Recognition of FliW by a nanobody

The target was the flagellar assembly factor FliW from Eubacteriales: MDQPVKILFKNGLPGFETLRYFSISRAFAETEFYYLQSNEETEICFLCINPFHYTKHYEFVVPQPIQEELGIQRLEDVAVFNIVTINGQLDQATVNLQAPLVINVPLRKGMQVVLNDPALNIKESLKSLLQGTVGK

The starting binder was a nanobody of 119 residues: QLQLVESGGGLVQPGGSLRLSCEASGSTLSRYYVAWYRQAPGKQRELVAWIDEKGDAIYADSVKGRFTISRDNAKNTVYLQMNSLRPEDTAIYYCAAMKERGGYFLIHWGKGTPVTVSS

Predicted complex (target, then binder):
């Protein structure tokens, strides 16, 4: 990716509220793994995935005030990513399904949205998530 | 601060072998995940191989069976052994080191070492 897509997170991320501009690029070829890298502190990087490529059982409602802040008008303008924590080994990795990154792609605006759904895991097994896309 | 220097690139005939090295200074690699990426002219940078702190590795399908990533923590170095090289392996190869910090990574890139596979 010669020119990474730059996204404004106006409120930053929890714990990184002063980091507002991020670049997103594909981390692993032929997968939906991405680096979300801070433009302000370029050593700071998040590994994330697009969950909808791997499972169709992940659903949530973006709260209306957040939809308005991001300028979301159409569902096809929205990209969703979830942060991955490797925990020392990739086969022990977890995905935070409670706090998706929601991005309005045309406007290049993003926000981490904290959901209040008790059925969603903060530390969902990455292995289990990827197996959910078997056969589809 | 962590500094990465790649070496071992060069010109090689198809079917040949090269061993790339990624030597770190300023900090130890033992607590880092390390990856080799490559970028051919006009193409996106792509993962070649990735190794975790314990030495377990993941490979891109295009290199599986031909390339081996390994680490030598005593020498603060990660290697990429590239066998059975093909013209499509021609690229600049980059070392990247990532240290996990509770939900994010500190990532450092090397400057790259060129590999040309040509007869």
């Amino acid at each position: 990716m010669d020119q990474p897509v730059k996204i404004l997170f106006k409120n930053g991320l929890p714990g990184f509220e002063t980091l507002r501009y991020f670049s997103i690029s594909r981390a692993f070829a032929e997968t939906e793994f991405y680096y979300l890298q801070s433009n302000e502190e370029t050593e700071i990087c998040f590994l994330c995935i697009n969950p909808f490529h791997y499972t169709k059982h992940y659903e949530f409602v973006v709260p209306q005030p957040i939809q308005e802040e991001l300028g979301i008008q159409r569902l096809e303008d929205v990209a969703v990513f979830n942060i991955v924590t490797i925990n020392g080994q990739l086969d022990q990795a977890t995905v935070n399904l409670q706090a998706p990154l929601v991005i309005n792609v045309p406007l290049r605006k993003g926000m981490q949205v904290v959901l209040n759904d008790p059925a969603l895991n903060i530390k969902e097994s990455l292995k289990s998530l990827l197996q959910g896309t078997v056969g589809k | 601060q962590l500094q990465l220097v790649e070496s071992g690139g060069g010109l090689v005939q198809p079917g040949g072998s090269l061993r790339l090295s990624c030597e770190a200074s300023g900090s130890t690699l033992s607590r880092y995940y390390v990856a080799w990426y490559r970028q051919a002219p006009g193409k996106q940078r792509e993962l070649v191989a990735w190794i975790d702190e314990k030495g377990d590795a993941i490979y891109a399908d295009s290199v599986k069976g031909r390339f081996t990533i390994s680490r030598d923590n005593a020498k603060n170095t990660v290697y990429l052994q590239m066998n059975s090289l093909r013209p499509e392996d021609t690229a600049i190869y980059y070392c990247a080191a990532m240290k996990e910090r509770g939900g994010y990574f500190l990532i450092h890139w090397g400057k790259g070492t060129p590999v040309t596979v040509s007869s």

The site comprised FliW strand residues Tyr35 and Ile44 to Leu47, nearby loops, and the stretch from Thr85 to Leu90. The nanobody's CDR3 paired backbone to backbone with target Glu43 and Cys45, while CDR1 and CDR2 met target Ile86 to Leu90. Numbering runs sequentially along each chain, without an antibody scheme. Every structure and binding outcome here was computed, and none was measured.

Upon mutation Leu106Arg in CDR3, the complex was predicted to form less readily. The leucine had only grazed target Glu43 and Ile44, and the arginine variant could not be placed reliably. Such light contacts did not explain the loss, and the starting design remained the baseline.

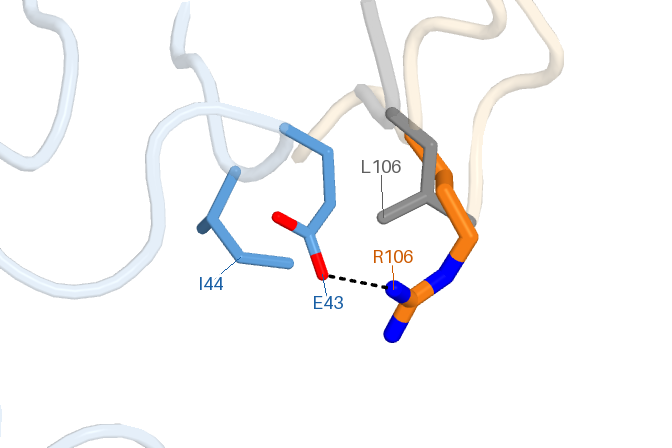
Leu106Arg beside FliW Glu43 and Ile44, with the old side chain gray, the new one orange and target residues blue. These views use one predicted model apiece and draw its polar contacts as dashes; only those that persist from model to model count as bonds in the text.

With Glu100Asn applied to CDR3, predicted binding stayed about flat. Glutamate had rested against target Thr85 and Ile86 and hydrogen-bonded to the backbone of Ile86 and Asn87. The shorter, neutral asparagine kept only the bond to Ile86, suggesting that the charge was dispensable. The baseline retained glutamate.

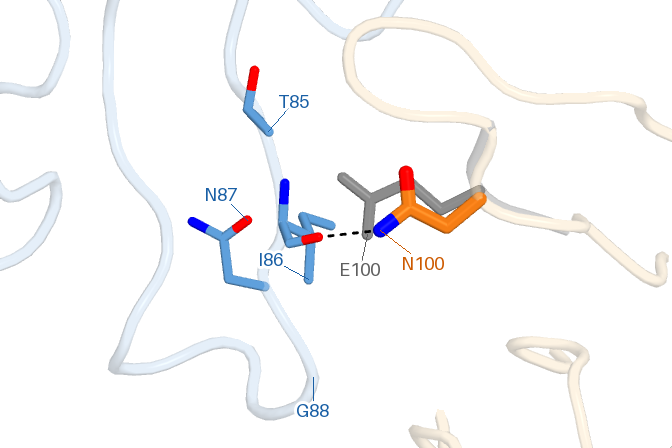
Glu100Asn beside FliW Thr85, Ile86, Asn87 and Gly88.

The Leu106Lys variant was impaired in modelled binding. As with arginine, leucine's faint contact with target Glu43 and Ile44 gave way to an uncertain pose. A positive charge near that glutamate was apparently no help in this background, and the mutation was dropped.

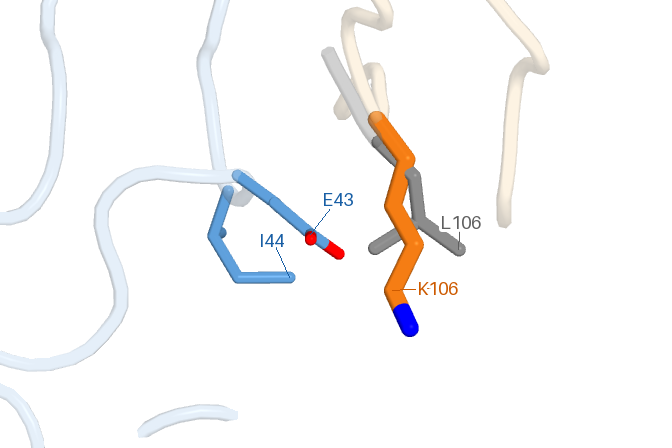
Leu106Lys beside FliW Glu43 and Ile44.

What Gly103Asn/Ile107Leu produced in CDR3 was tighter predicted binding. Asn103 brushed target Pro14 as well as the residues glycine had approached. Leu107 preserved the backbone bond to target Glu43 and the packing against Cys45, though it no longer packed against Glu43. Elsewhere, binder Lys54 gained a hydrogen bond to target Gln89. Neither mutation could be credited alone, and both entered the baseline.

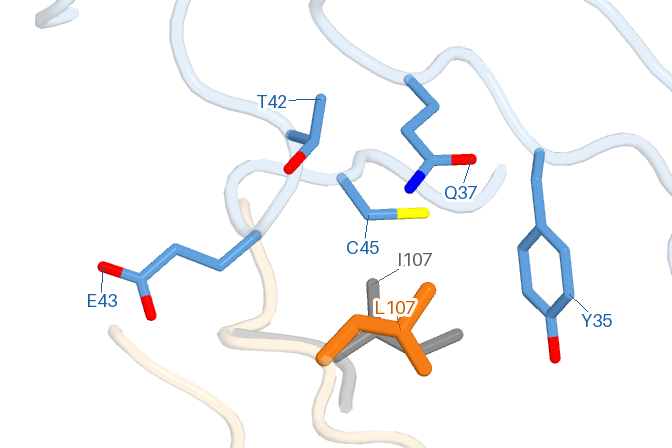
Ile107Leu among FliW Tyr35, Gln37, Glu43 and Cys45.

Upon Lys54Ser/Ile58Thr in CDR2, the complex was expected to form less readily. Lysine had engaged target Gln89, and isoleucine the hydrophobic Phe28 and Leu90; their small polar replacements held no lasting contact. The pose shifted, and binder Tyr33 and Trp50 lost packing that new contacts with target Tyr35 seemingly could not replace. The pair was discarded.

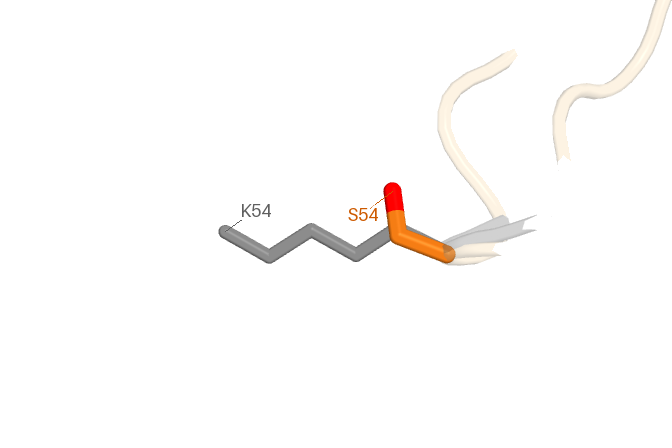
Lys54Ser, with the old binder laid onto the new pose and no target residue close enough to draw.

When Glu53Leu was applied to CDR2, predicted binding went up. Both residues lay against target Gly88, but leucine added a hydrogen bond between the two backbones. Since its side chain cannot make that bond, it probably helped by letting the loops settle together. Leu53 joined the baseline.

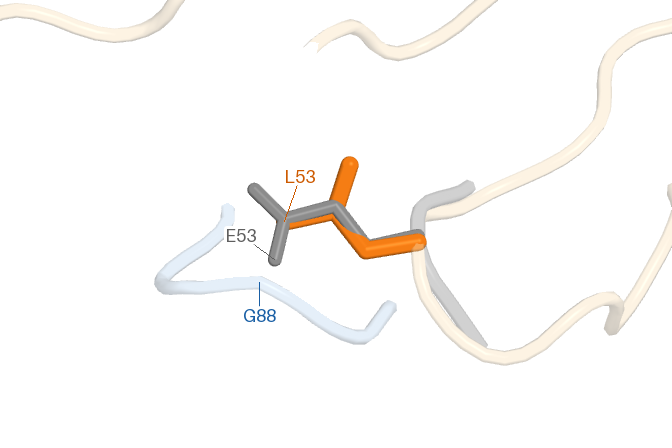
Glu53Leu beside FliW Gly88.

In computed binding, the CDR2 variant Trp50Tyr was severely impaired. Tryptophan had spanned target Phe28, Ile86 and Leu90, whereas tyrosine found no stable partner, and binder Asp52 and Leu53 lost their bonds to the target backbone. The broad indole ring likely filled this hydrophobic patch and steadied the adjoining loop. It was retained.

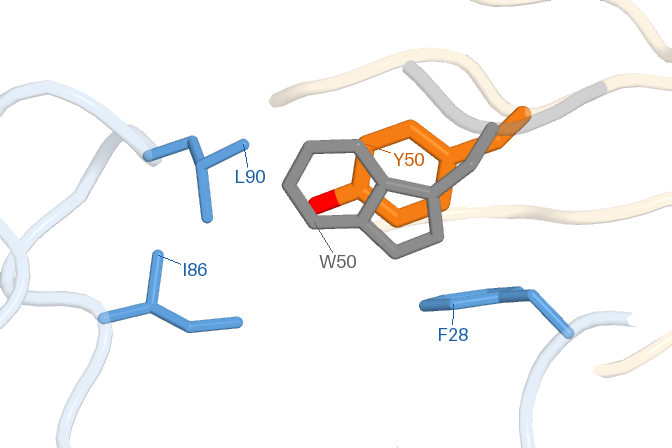
Trp50Tyr among FliW Phe28, Ile86 and Leu90.

Asp52Tyr/Glu100Leu, spanning CDR2 and CDR3, produced far weaker predicted binding. Asp52 had hydrogen-bonded to the target backbone at Leu90, and Glu100 at Ile86 and Asn87. With both replaced, no dependable pose emerged. Losing these polar anchors was a plausible cause, though their shares could not be separated. The baseline stood.

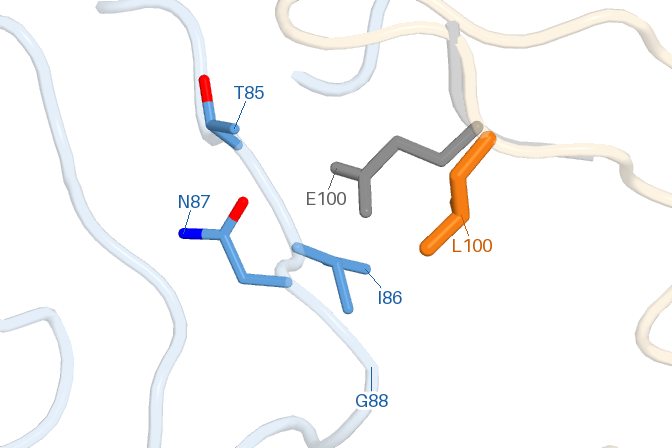
Glu100Leu beside FliW Thr85, Ile86, Asn87 and Gly88.

Upon Tyr33Ala/Ile58Val/Tyr104Arg, one mutation in each CDR, the modelled complex formed far less readily. Tyr33 had covered target Ile86 and Gly88, Ile58 had met Leu90, and Tyr104 had nestled against Phe16, Ile44 and Phe46. The variant's position was uncertain, perhaps because so much nonpolar surface was removed at once. None of the three was kept.

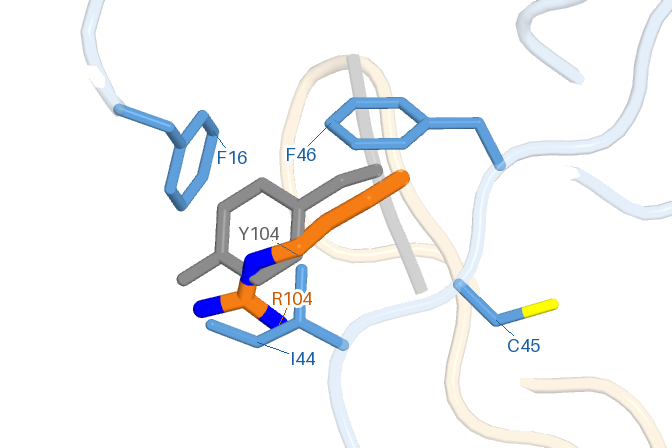
Tyr104Arg among FliW Phe16, Ile44, Cys45 and Phe46.

With Tyr33Ile/Lys54Gln/Asn103Phe applied across the three loops, predicted binding went down. Ile33 still touched target Ile86 but lacked tyrosine's packing and hydrogen bond at Gly88. Gln54 maintained contact with target Gln89, and Phe103 remained peripheral. The loss at position 33 may have mattered most, even though binder Glu100 gained a bond to target Gly88, but this step did not isolate it. The baseline was unchanged.

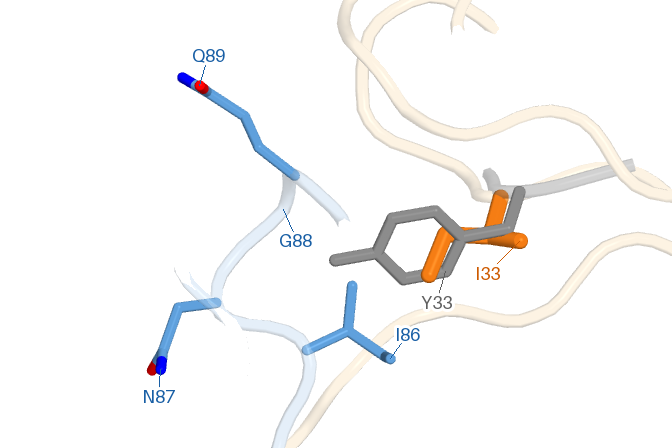
Tyr33Ile beside FliW Ile86, Asn87, Gly88 and Gln89.

The Asp56Gly/Ala57Tyr/Leu106Arg variant was improved in predicted binding. In CDR2, position 56 stayed clear of FliW, while Tyr57 newly skimmed target Leu90. In CDR3, Arg106 replaced leucine's packing against target Glu43 with a salt bridge. Because the same arginine had fared worse in the first step, its value presumably depended on the accompanying or intervening mutations. All three were carried forward.

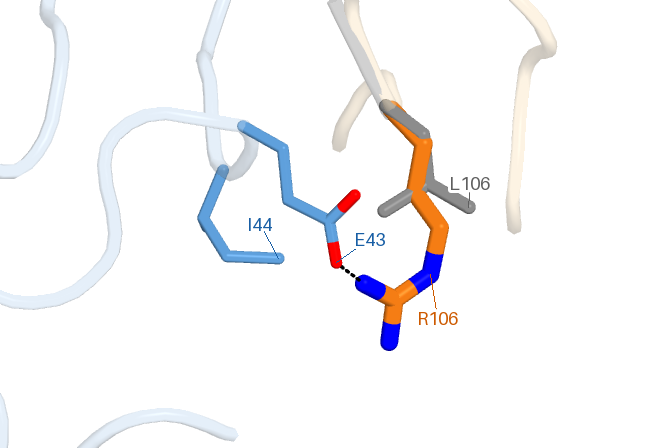
Leu106Arg next to FliW Glu43 and Ile44.

What His108Tyr produced in CDR3 was essentially unaltered computed binding. Histidine had scarcely reached target Glu43 and tyrosine made no persistent contact, consistent with a position on the rim of the interface. Histidine stayed.

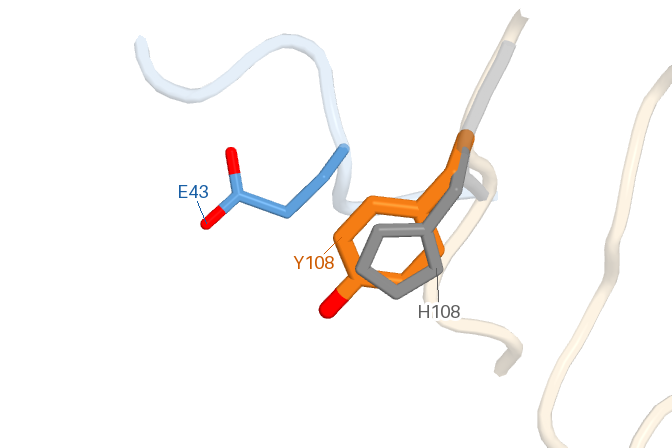
His108Tyr beside FliW Glu43.

Upon Phe105Trp in CDR3, the complex was predicted to form about as readily. The backbone bond to target Cys45 and packing against target Leu47 survived. The larger ring traded target Ile86 for Tyr35 and Cys45, while binder Met98 lost its contact with Tyr35. Gains and losses seemed to cancel, and phenylalanine remained.

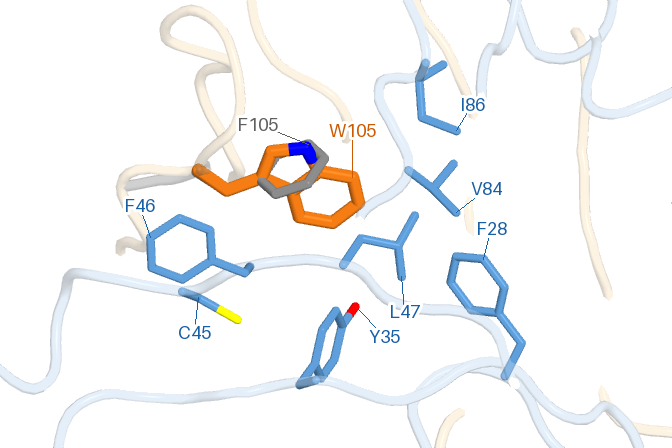
Phe105Trp among FliW Tyr35, Cys45, Leu47 and Ile86.

When Asp52Thr/Tyr59Phe/Leu107Gly was applied, predicted binding fell sharply. In CDR2, Thr52 lacked aspartate's bond to the target Leu90 backbone, and Phe59 lost a glancing contact with target Glu30. In CDR3, Gly107 kept the backbone bond to target Glu43, though glycine may have loosened the loop. This step again implicated Asp52 without isolating it, and the baseline held.

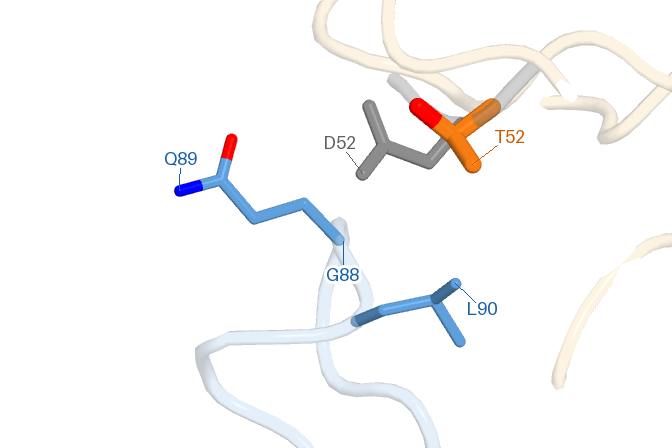
Asp52Thr beside FliW Gly88, Gln89 and Leu90.

In modelled binding, the Tyr33Arg/Phe105Val/Arg106Asn variant was impaired. Arg33 bonded to target Gly88 without tyrosine's packing, Val105 stayed paired with target Cys45 but no longer reached Leu47 or Ile86, and Asn106 exchanged the salt bridge for a bond to the target Glu43 backbone. The nanobody moved, gaining contacts through Leu107 but losing some through Trp50 and Asp52. Thinner hydrophobic packing probably contributed, and the set was dropped.

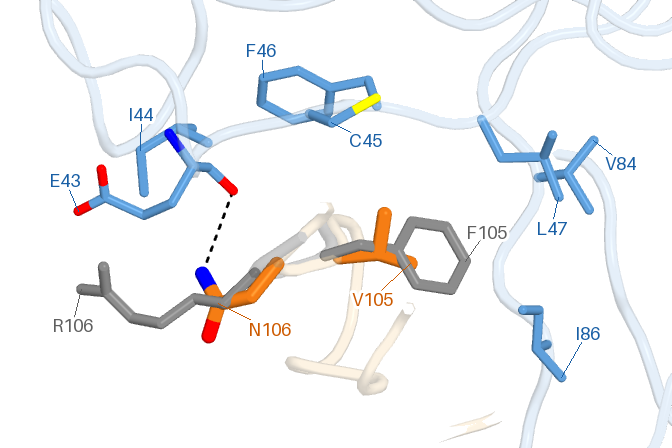
Phe105Val/Arg106Asn among FliW Glu43, Cys45, Leu47 and Ile86.

Leu53Thr/Leu107Val, in CDR2 and CDR3, produced weaker predicted binding. Both positions kept their backbone bonds, to target Gly88 and Glu43 respectively, and threonine replaced leucine's packing against Gly88 with a further hydrogen bond. The contacts offered no clear explanation, and both leucines stayed.

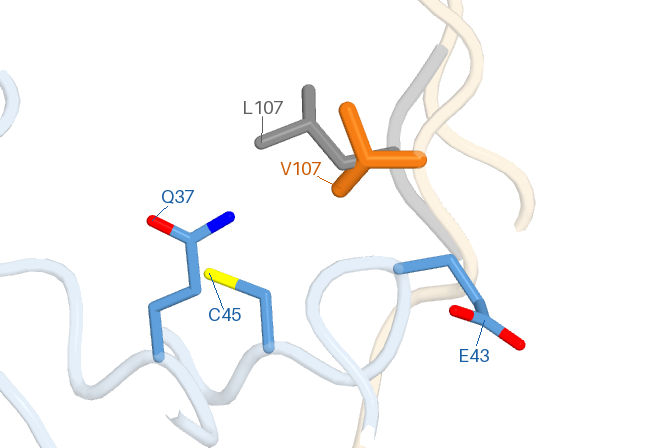
Leu107Val beside FliW Gln37, Glu43 and Cys45.

The best design carried Glu53Leu/Asp56Gly/Ala57Tyr/Gly103Asn/Leu106Arg/Ile107Leu. It had a confidently modelled interface and was predicted to bind far better than the start. Its sequence was: QLQLVESGGGLVQPGGSLRLSCEASGSTLSRYYVAWYRQAPGKQRELVAWIDLKGGYIYADSVKGRFTISRDNAKNTVYLQMNSLRPEDTAIYYCAAMKERGNYFRLHWGKGTPVTVSS

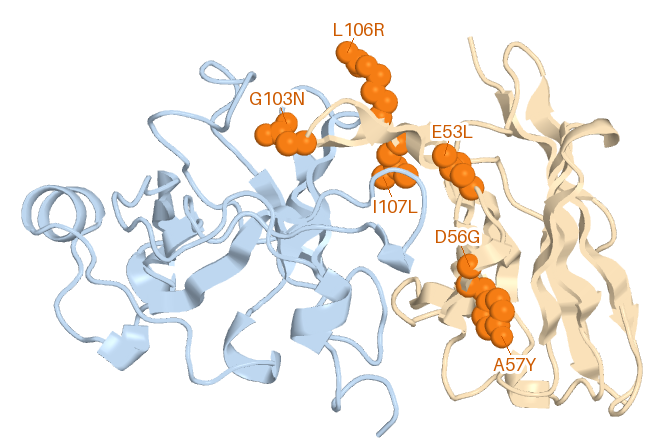
The whole final complex, with FliW pale blue, the nanobody pale orange and side chains that differ from the start as orange spheres.

Against FliW, the predictions favored a binder that combined backbone hydrogen bonds with aromatic packing. In CDR3, that meant positions 105 and 107 paired with target Cys45 and Glu43, phenylalanine or tryptophan at 105, and Tyr104 against target Phe16, Ile44 and Phe46. Along target Ile86 to Leu90, they favored binder Trp50 and Leu53, both supported by single mutations, and Tyr33, Asp52 and Ile58, supported only by combined ones. Binder position 100 accepted either glutamate or asparagine as a hydrogen-bonding partner, and Arg106 suited target Glu43 only in the later background. The predictions argued against shrinking Trp50, replacing Asp52, stripping the aromatic rings from binder positions 33, 104 and 105, or assuming that an opposite charge alone would help.